The starting design is a 77-residue minibinder that lays a small beta sheet against its target, 2-C-methyl-D-erythritol 4-phosphate cytidylyltransferase from a Planctomycetota bacterium. Every structure and outcome here is computed rather than measured.

Target sequence: MTADTAAVLVAAGQGRRMGGMNKALLRLGGRPVLEYSLRTLRESPSIGRILLVMNAFDLERLAAEWQTDPMTLGADEVVAGGEERWLSSRNGCEAAAKSALPYLLVHDAARPLLQAKDLESVLAAARKSGAALAAEPLSDTLKQSCSDTRVQSTVPREGLWRAQTPQVARMQWMLQAFSSWNTATDGLPTDESMMLERIGHPPELVPCQGPNFKITLPRDLLLAEALMRDSAVVDFGS

Starting design: MERLRIRGTYSLDYRDEETGERKTARFVVVERRDRDRISPSISVLYNGEFYSVDEAPRISNPEVRRRFERLAREISR

Structure prediction before any mutation:
């Protein structure tokens, strides 16, 4: 099988000046969070090149605290991040374009539990339709608030999804999405799929079968720890 | 865009003056490459915290501080 996809792993978090810990460098199961995503990408026969996007400060922390090197973990190249996630993603995607592979994948390093089967499902959908993203249907009722904490209305959730990563598109489409985006008129993009929508290539939504949440709060790390230990086996009975 | 690489890591064992505990300071050199320009930088993990060259005077252990300052001068050429 010939690999057809260049992967960009976004691990550019808050810098030293901003305070706070880069979630990709948190400890999960005795290893840095980003290692899990790197391993899943590296082990895929579809992925031919991996670009890690990381700030120099965080790379120093990885080296000193974890005594490891992204190249040893499976990255082919490390590219410095930008001031915003979309700029970090753009830096990685522009570097990945040199591979001349037909597909470009972007994944958040802080989603460490992505399973190989779900990665391949998103890739398969992107091969069929040109663009796809991992996503999860909403399960909770959504409320719109006004300017305070009072409910304004209930938002109908039918057809609404939580966007996740990986997000995959044909190389040319992804590069066009970045180059066509104008923050002065379009605002800050939230993800690659948003930019693909604006150029007329709305991605296919692909539900993951395994957990694929982003670690954003301390409880997410606890849940990820539990799921990795397989200690969350619960007898629901019959 | 700027490419990054770990150029080297170094360790120095020292004795914590307050506790007598033996500890390790870890120095990291990162190479920043933008086209043909190569700009190395160094930092040290000392007593659980990171220090840049500008922060070297705040490193309390004199052996760690001197090693850091020497390495910083060596890579700045």
């Amino acid at each position: 099988m010939t690999a057809d996809t260049a992967a960009v792993l976004v691990a550019a978090g808050q810098g030293r000046r901003m305070g706070g810990m880069n979630k990709a460098l948190l400890r999960l199961g005795g290893r840095p969070v980003l290692e899990y995503s790197l391993r899943t990408l590296r082990e895929s026969p579809s992925i031919g090149r991996i670009l890690l996007v990381m700030n120099a400060f965080d790379l120093e922390r990885l080296a000193a605290e974890w005594q490891t090197d992204p190249m040893t973990l499976g990255a082919d190249e490390v590219v410095a991040g930008g001031e915003e996630r979309w700029l970090s993603s753009r830096n990685g995607c522009e570097a990945a374009a040199k591979s001349a592979l037909p597909y470009l994948l972007v994944h958040d390093a802080a989603r460490p539990l992505l399973q190989a089967k779900d990665l391949e499902s998103v890739l398969a959908a992107a091969r069929k339709s040109g663009a796809a993203l991992a996503a999860e249907p909403l399960s909770d009722t959504l409320k719109q608030s006004c300017s305070d904490t009072r409910v304004q209305s209930t938002v109908p959730r039918e057809g609404l999804w939580r966007a996740q990563t990986p997000q995959v598109a044909r190389m040319q489409w992804m590069l066009q999405a970045f180059s066509s985006w104008n923050t002065a008129t379009d605002g800050l993009p939230t993800d690659e799929s948003m930019m693909l929508e604006r150029i007329g290539h709305p991605p296919e939504l692909v539900p993951c079968q395994g957990p694929n949440f982003k670690i954003t709060l301390p409880r997410d790390l606890l849940l990820a720890e539990a799921l990795m230990r397989d200690s969350a086996v619960v007898d629901f009975g019959s | 865009m700027e490419r990054l690489r770990i150029r080297g890591t170094y360790s120095l064992d020292y004795r914590d003056e307050e506790t007598g505990e033996r500890k390790t300071a870890r120095f990291v050199v990162v190479e920043r490459r933008d086209r043909d320009r190569i700009s190395p930088s160094i930092s040290v993990l000392y007593n659980g915290e990171f220090y840049s060259v500008d922060e070297a005077p705040r490193i309390s252990n004199p052996e760690v501080r001197r090693r850091f300052e020497r390495l910083a001068r060596e890579i700045s050429r």

The binder's Glu2 and Leu4 make backbone hydrogen bonds to the target's Ala80 and Val78, while its Arg3 forms a salt bridge with target Glu77. Across the sheet, binder residues Leu4, Ile6, Val28, Leu45 and Phe50 cover a helical stretch of the target from Ala56 to Glu65. Each candidate is made by editing the best binder so far, called the template.

## Candidate 1: positions 32, 51 and 52

Does the variant with Arg32Met, Tyr51Glu and Ser52Leu show enhanced predicted affinity over the starting design?

Result: No, it is greatly diminished. Leu52 gains contact with the target's Phe57, Glu60 and Arg61, but Glu51 loses tyrosine's glancing contact with target Arg16, and binder Leu45 leaves target Glu65. Position 32 still just grazes target Ala56. These shifts do not explain so large a drop.

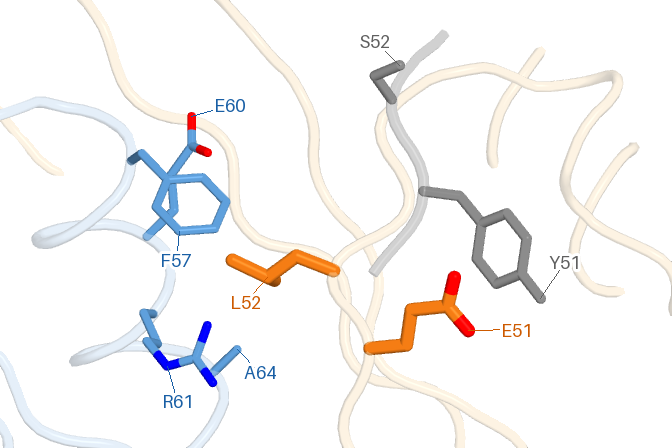
Ser52Leu and Tyr51Glu, with the old binder overlaid on the new pose, old side chains gray, new ones orange, and target Phe57, Glu60, Arg61 and Ala64 blue. Only one of the repeated predictions is pictured each time, with dashes for its possible hydrogen bonds; the discussion ignores those that don't recur across predictions.

## Candidate 2: positions 22 and 50

True or false: Arg22Ile with Phe50Leu is predicted to favor binding.

Result: True, and this becomes the template. On the fourth strand, Leu50 keeps phenylalanine's contacts with target Phe57, Glu60 and Arg61, though in this model it gives up Ala64 and a backbone hydrogen bond to Arg16. Position 22 has no lasting target contact either way. Leucine may fit the helix more easily, or isoleucine may steady the second strand, but their effects cannot be separated.

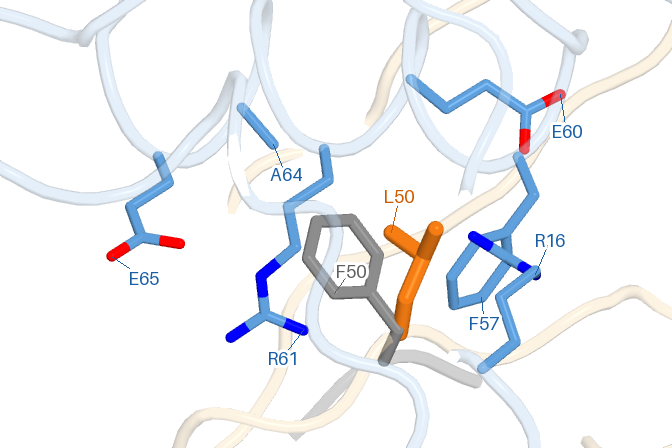
Phe50Leu beside target Arg16, Phe57, Glu60, Arg61 and Ala64.

## Candidate 3: positions 2, 3 and 45

Quick question: do Glu2Tyr, Arg3Lys and Leu45Ile make the design bind better?

Result: No, it is predicted to bind far worse. Tyr2 keeps the backbone bond to target Ala80. Lys3, like arginine, pairs with target Glu77 near the like-charged Lys98, and Ile45 still meets target Ala64 and Glu65. The contacts offer no clear reason for the loss.

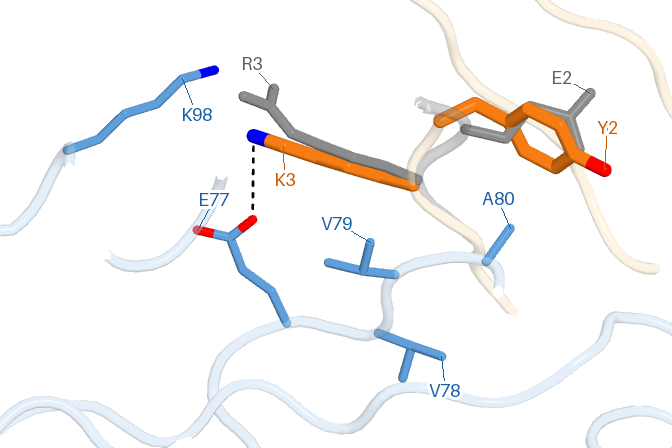
Arg3Lys and Glu2Tyr beside target Glu77, Ala80 and Lys98.

## Candidate 4: positions 6 and 45

Does the variant with Ile6Val and Leu45Ile outperform the template at binding?

Result: No, it is predicted to underperform. Val6, on the first strand, still touches target Leu59, Ala63 and Asp69, and Ile45 keeps leucine's partners. Target Ala63 gains binder Thr9 as a neighbor but loses binder Val28. Valine may fill its space less well, or branching close to the backbone may suit position 45 poorly.

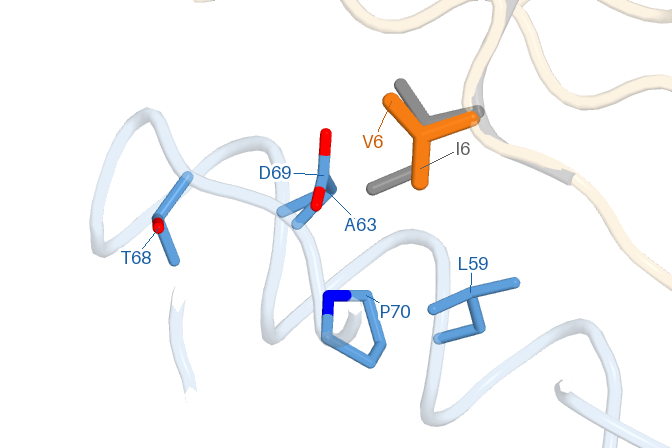
Ile6Val beside target Leu59, Ala63 and Asp69.

## Candidate 5: positions 2, 4 and 45

Would Glu2Asp, Leu4Phe and Leu45Pro be worth keeping?

Result: No, predicted binding declines sharply. The backbone bonds at positions 2 and 4 survive, but Phe4 trades target Leu59 for Asn55 and Val79, and Pro45 loses target Glu65. Binder Val28 and Leu50 also come off target Glu60. The ring may fit awkwardly, and proline probably distorts the third strand.

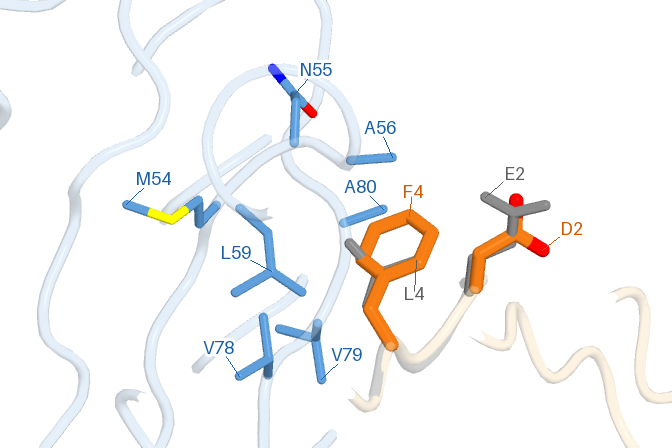
Leu4Phe and Glu2Asp beside target Asn55, Ala56, Leu59, Val78 and Ala80.

## Candidate 6: positions 1 and 6

Is the variant with Met1Glu and Ile6Arg a poorer binder than the template?

Result: Yes, it is predicted to be far poorer, and its placement is uncertain. In the template, Met1 rests against target Val79, Asn91, Glu94 and Ala95, while Ile6 covers target Leu59 and Ala63. Both edits put charge where nonpolar side chains sat, which may make these surfaces costly to bury.

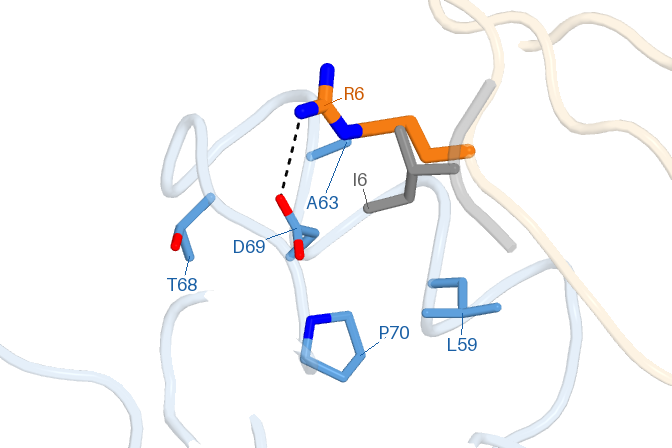
Ile6Arg beside target Leu59, Ala63 and Asp69.

## Candidate 7: positions 1 and 50

Do Met1Asn and Leu50Tyr enhance affinity over the template?

Result: No, predicted affinity is comparable, so the template stays. Of methionine's target partners, Asn1 keeps only Asn91. Tyr50 leaves target Glu60 but reaches Ala64 and hydrogen-bonds to Glu65, while binder Ser43 and Leu45 lose some packing. Gains may offset losses, or neither edit may matter much.

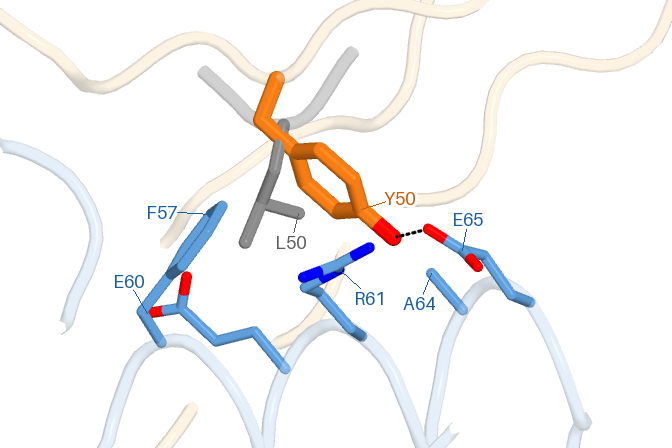
Leu50Tyr beside target Phe57, Arg61, Ala64 and Glu65.

## Candidate 8: positions 4, 41 and 50

True or false: Leu4Pro, Ser41Ala and Leu50Phe together would favor binding.

Result: False; they are predicted to disfavor it strongly, and no reliable arrangement emerges. Leu4 pairs with the backbone of target Val78, and proline, lacking an amide hydrogen, is a likely disruptor there. Ala41 also removes the hydroxyl that bonded to target Glu60, while Phe50 restores the starting residue.

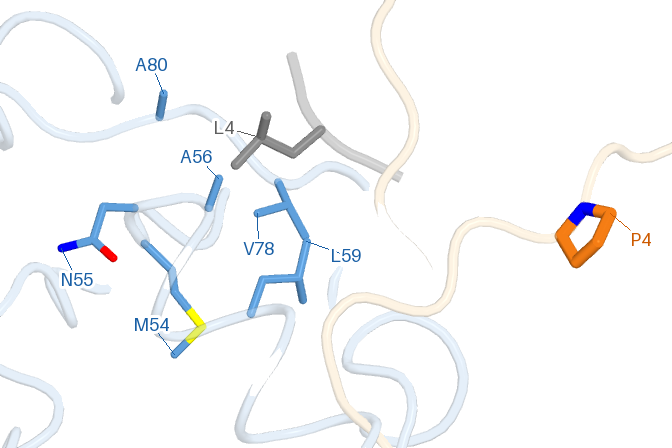
Leu4Pro overlaid on the template's pose, beside target Ala56, Leu59, Val78 and Ala80.

## Candidate 9: positions 2, 3 and 45

Does the variant with Glu2Tyr, Arg3Tyr and Leu45Asp outperform the template?

Result: No, its computed binding falls far short, and its contacts cannot be trusted. Tyr3 cannot replace arginine's salt bridge to target Glu77. Asp45 puts a negative charge where leucine lay against target Ala64 and Glu65, so repulsion may contribute too.

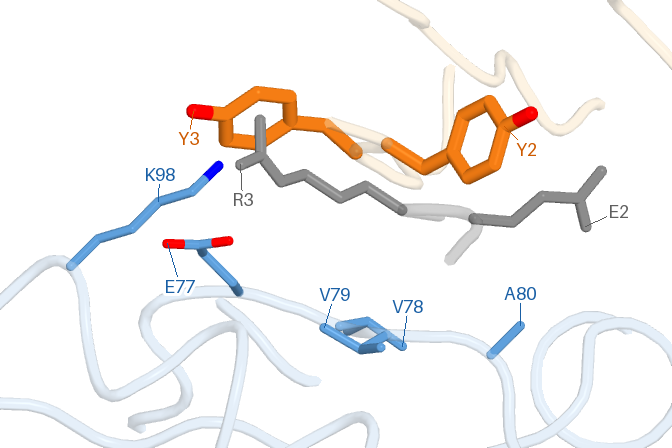
Arg3Tyr and Glu2Tyr overlaid on the template's pose, beside target Glu77, Ala80 and Lys98.

## Candidate 10: positions 4, 43 and 45

If Leu4Asn, Ser43Lys and Leu45Met were adopted, would they be worth keeping?

Result: No, modelled binding declines steeply, leaving the binder's position unclear. Asparagine is a polar substitute for a leucine surrounded by target Ala56, Leu59, Val78 and Ala80. Lysine might attract target Glu60, but may be too long for the space Ser43 occupies. Met45 stays nonpolar, and its share is unknown.

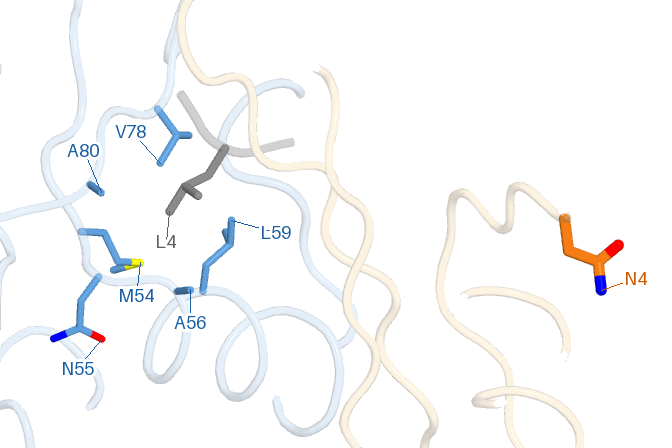
Leu4Asn overlaid on the template's pose, beside target Ala56, Leu59, Val78 and Ala80.

## Candidate 11: positions 32, 43 and 50

Do Arg32Tyr, Ser43Lys and Leu50Asn make a poorer binder?

Result: Yes, a much poorer one by prediction, with no dependable pose. Arg32 only brushes target Ala56, so suspicion falls more on the other edits. Lys43 may again crowd target Glu60, and Asn50 offers target Phe57 less nonpolar surface than leucine does.

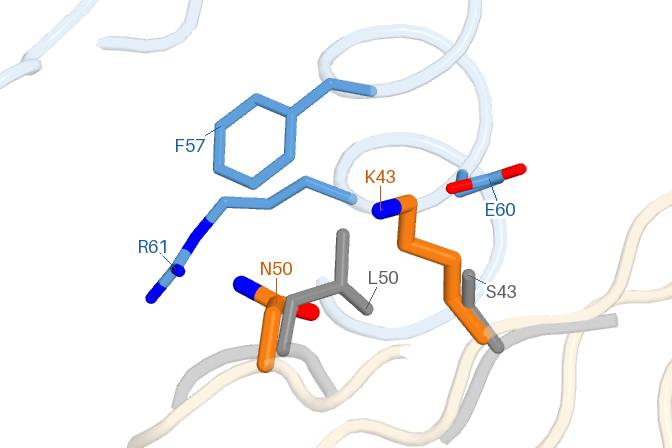
Leu50Asn and Ser43Lys overlaid on the template's pose, beside target Phe57, Glu60 and Arg61.

## Candidate 12: positions 4 and 45

Does the variant with Leu4Arg and Leu45Glu bind more poorly than the template?

Result: Yes, far more poorly in the prediction, which cannot place it with confidence. Both leucines give way to charged residues. In the template's arrangement, Arg4 would enter the nonpolar patch around target Leu59 and Val78, and Glu45 would face target Glu65. Either mismatch could be costly.

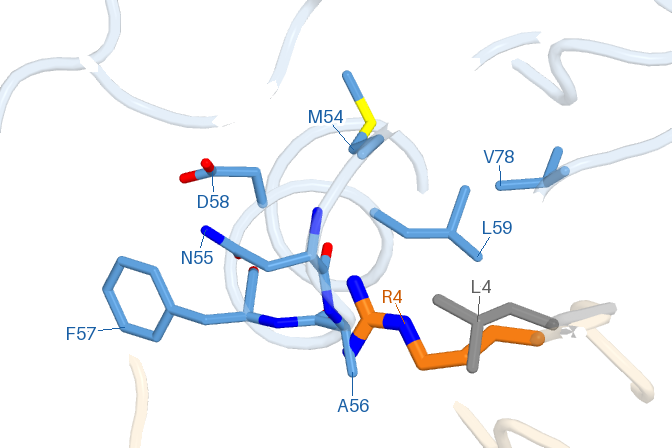
Leu4Arg overlaid on the template's pose, beside target Ala56, Leu59 and Val78.

## Candidate 13: positions 2, 6 and 50

Do Glu2Met, Ile6Ala and Leu50Val enhance affinity?

Result: No, predicted affinity is greatly diminished, and the bound arrangement is in doubt. Glu2 binds through its backbone, which methionine could also do. The likelier cost is shortening both Ile6, against target Leu59 and Ala63, and Leu50, against target Phe57, Glu60 and Arg61.

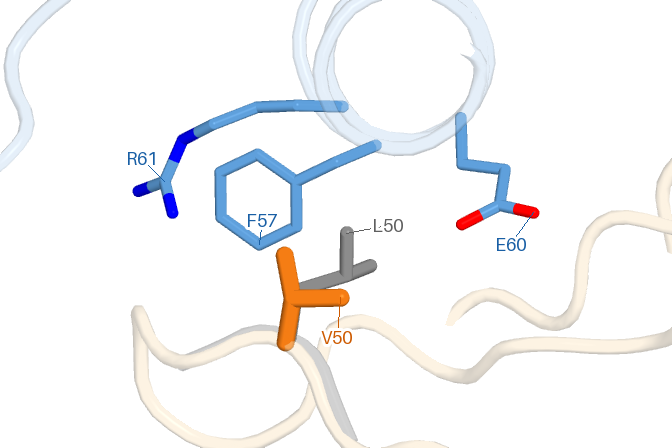
Leu50Val overlaid on the template's pose, beside target Phe57, Glu60 and Arg61.

## Candidate 14: positions 2, 6 and 32

True or false: Glu2Ser, Ile6Thr and Arg32Gln would favor binding.

Result: False; they are expected to disfavor it. Ser2 keeps the backbone bond, but Thr6 only skims target Leu59 and Ala63 and loses Asp69. Gln32 drops a faint contact with target Ala56, while binder Arg26 gains a hydrogen bond to target Gln67. Thinner packing at position 6 is a plausible cause, consistent with the valine and alanine candidates.

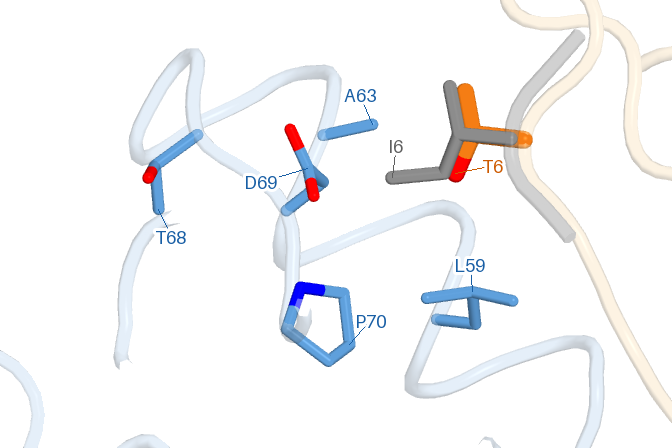
Ile6Thr beside target Leu59, Ala63 and Asp69.

## Candidate 15: positions 39, 42 and 77

Quick question: do Ser39Ala, Ile42Val and Arg77Gln make the design bind better?

Result: No, predicted binding stays about the same, and the edits are not kept. Binder positions 39 and 42 lie on the third strand, and 77 ends the chain. None holds a contact with the target before or after, which probably explains the indifference.

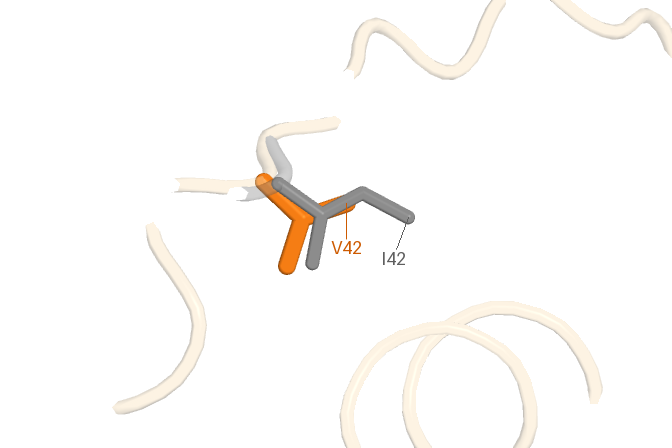
Ile42Val, with no target residue close enough to draw.

## Candidate 16: positions 30, 34 and 43

Does the variant with Val30Leu, Asp34Arg and Ser43Ala outperform the template?

Result: Yes, it is predicted to bind better and becomes the template. On the second strand, Leu30 keeps valine's contacts with target Leu59 and Glu60 and extends to Ala56. Ala43 gives up serine's hydrogen bond to target Glu60 but still rests against it. Position 34 makes no steady contact as either residue. Fuller nonpolar packing may outweigh the lost bond, though no edit is tested alone.

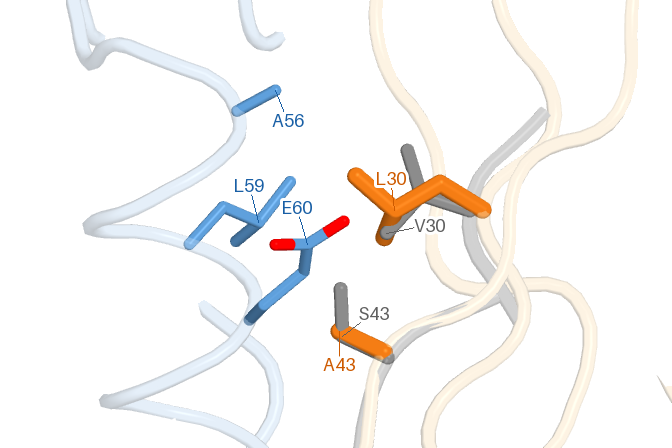
Val30Leu and Ser43Ala beside target Ala56, Leu59 and Glu60.

## Candidate 17: positions 26, 28 and 45

Would Arg26Lys, Val28Phe and Leu45Ala be worth adopting?

Result: No, predicted binding declines heavily, with no convincing pose. In the template, Val28 sits against target Glu60, Ala63 and Ala64, where a ring may not fit. Ala45 would have less reach toward target Ala64 and Glu65, and Lys26 may not reproduce arginine's packing with target Ala64 and Gln67.

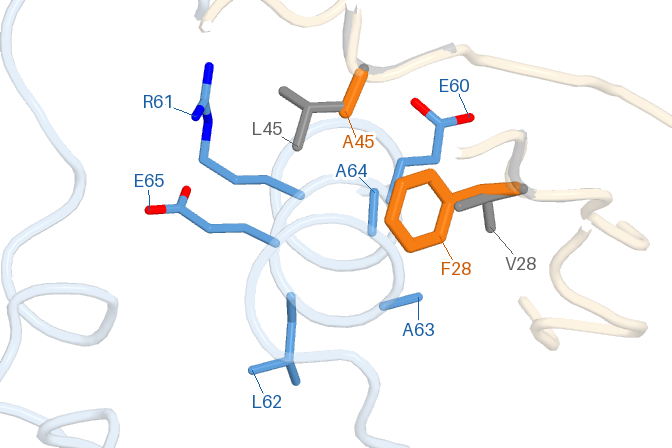
Val28Phe and Leu45Ala overlaid on the template's pose, beside target Glu60, Ala63, Ala64 and Glu65.

## The resulting design

Candidate 16 is the overall best, carrying Arg22Ile, Val30Leu, Asp34Arg, Ser43Ala and Phe50Leu. It is predicted to bind far better than the starting design, and its interface is modelled with confidence.

Final design: MERLRIRGTYSLDYRDEETGEIKTARFVVLERRRRDRISPSIAVLYNGELYSVDEAPRISNPEVRRRFERLAREISR

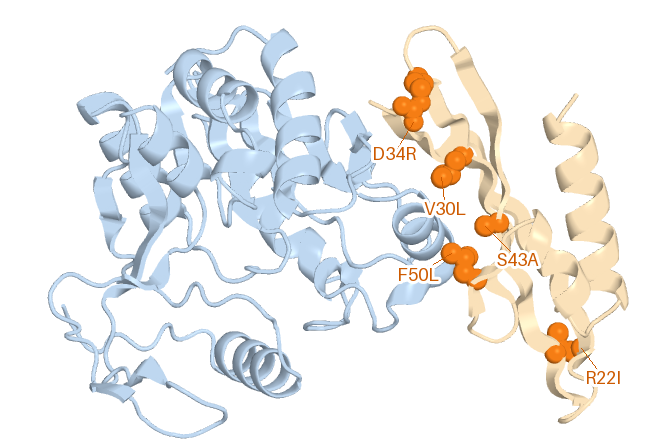
The final complex, with the target pale blue, the binder pale orange and side chains that differ from the start as orange spheres.

## What this target wants

The predictions favor a binder that pairs with the target's backbone and covers the neighboring helix with nonpolar side chains. Binder positions 2 and 4 bond to target Ala80 and Val78, and in the final model Leu50's backbone bonds to target Arg16. Salt bridges join binder Arg3 to target Glu77 and binder Glu55 to target Arg16.

Against the helix, the favored set is mostly medium-sized and aliphatic: Leu4, Ile6, Val28, Leu30, Leu45 and Leu50, with a small residue at 43 facing target Glu60. Position 50 also appears to tolerate tyrosine.

Because edits always come in groups, the warnings are inferences. The predictions argue against charge at binder positions 4, 6 and 45, proline at 4 or 45, shorter side chains at 6, 45 or 50, and bulk at 28 or 43. Even nonpolar replacements for Leu4 and Leu45 appear only in candidates that lose ground, so the predictions favor keeping both.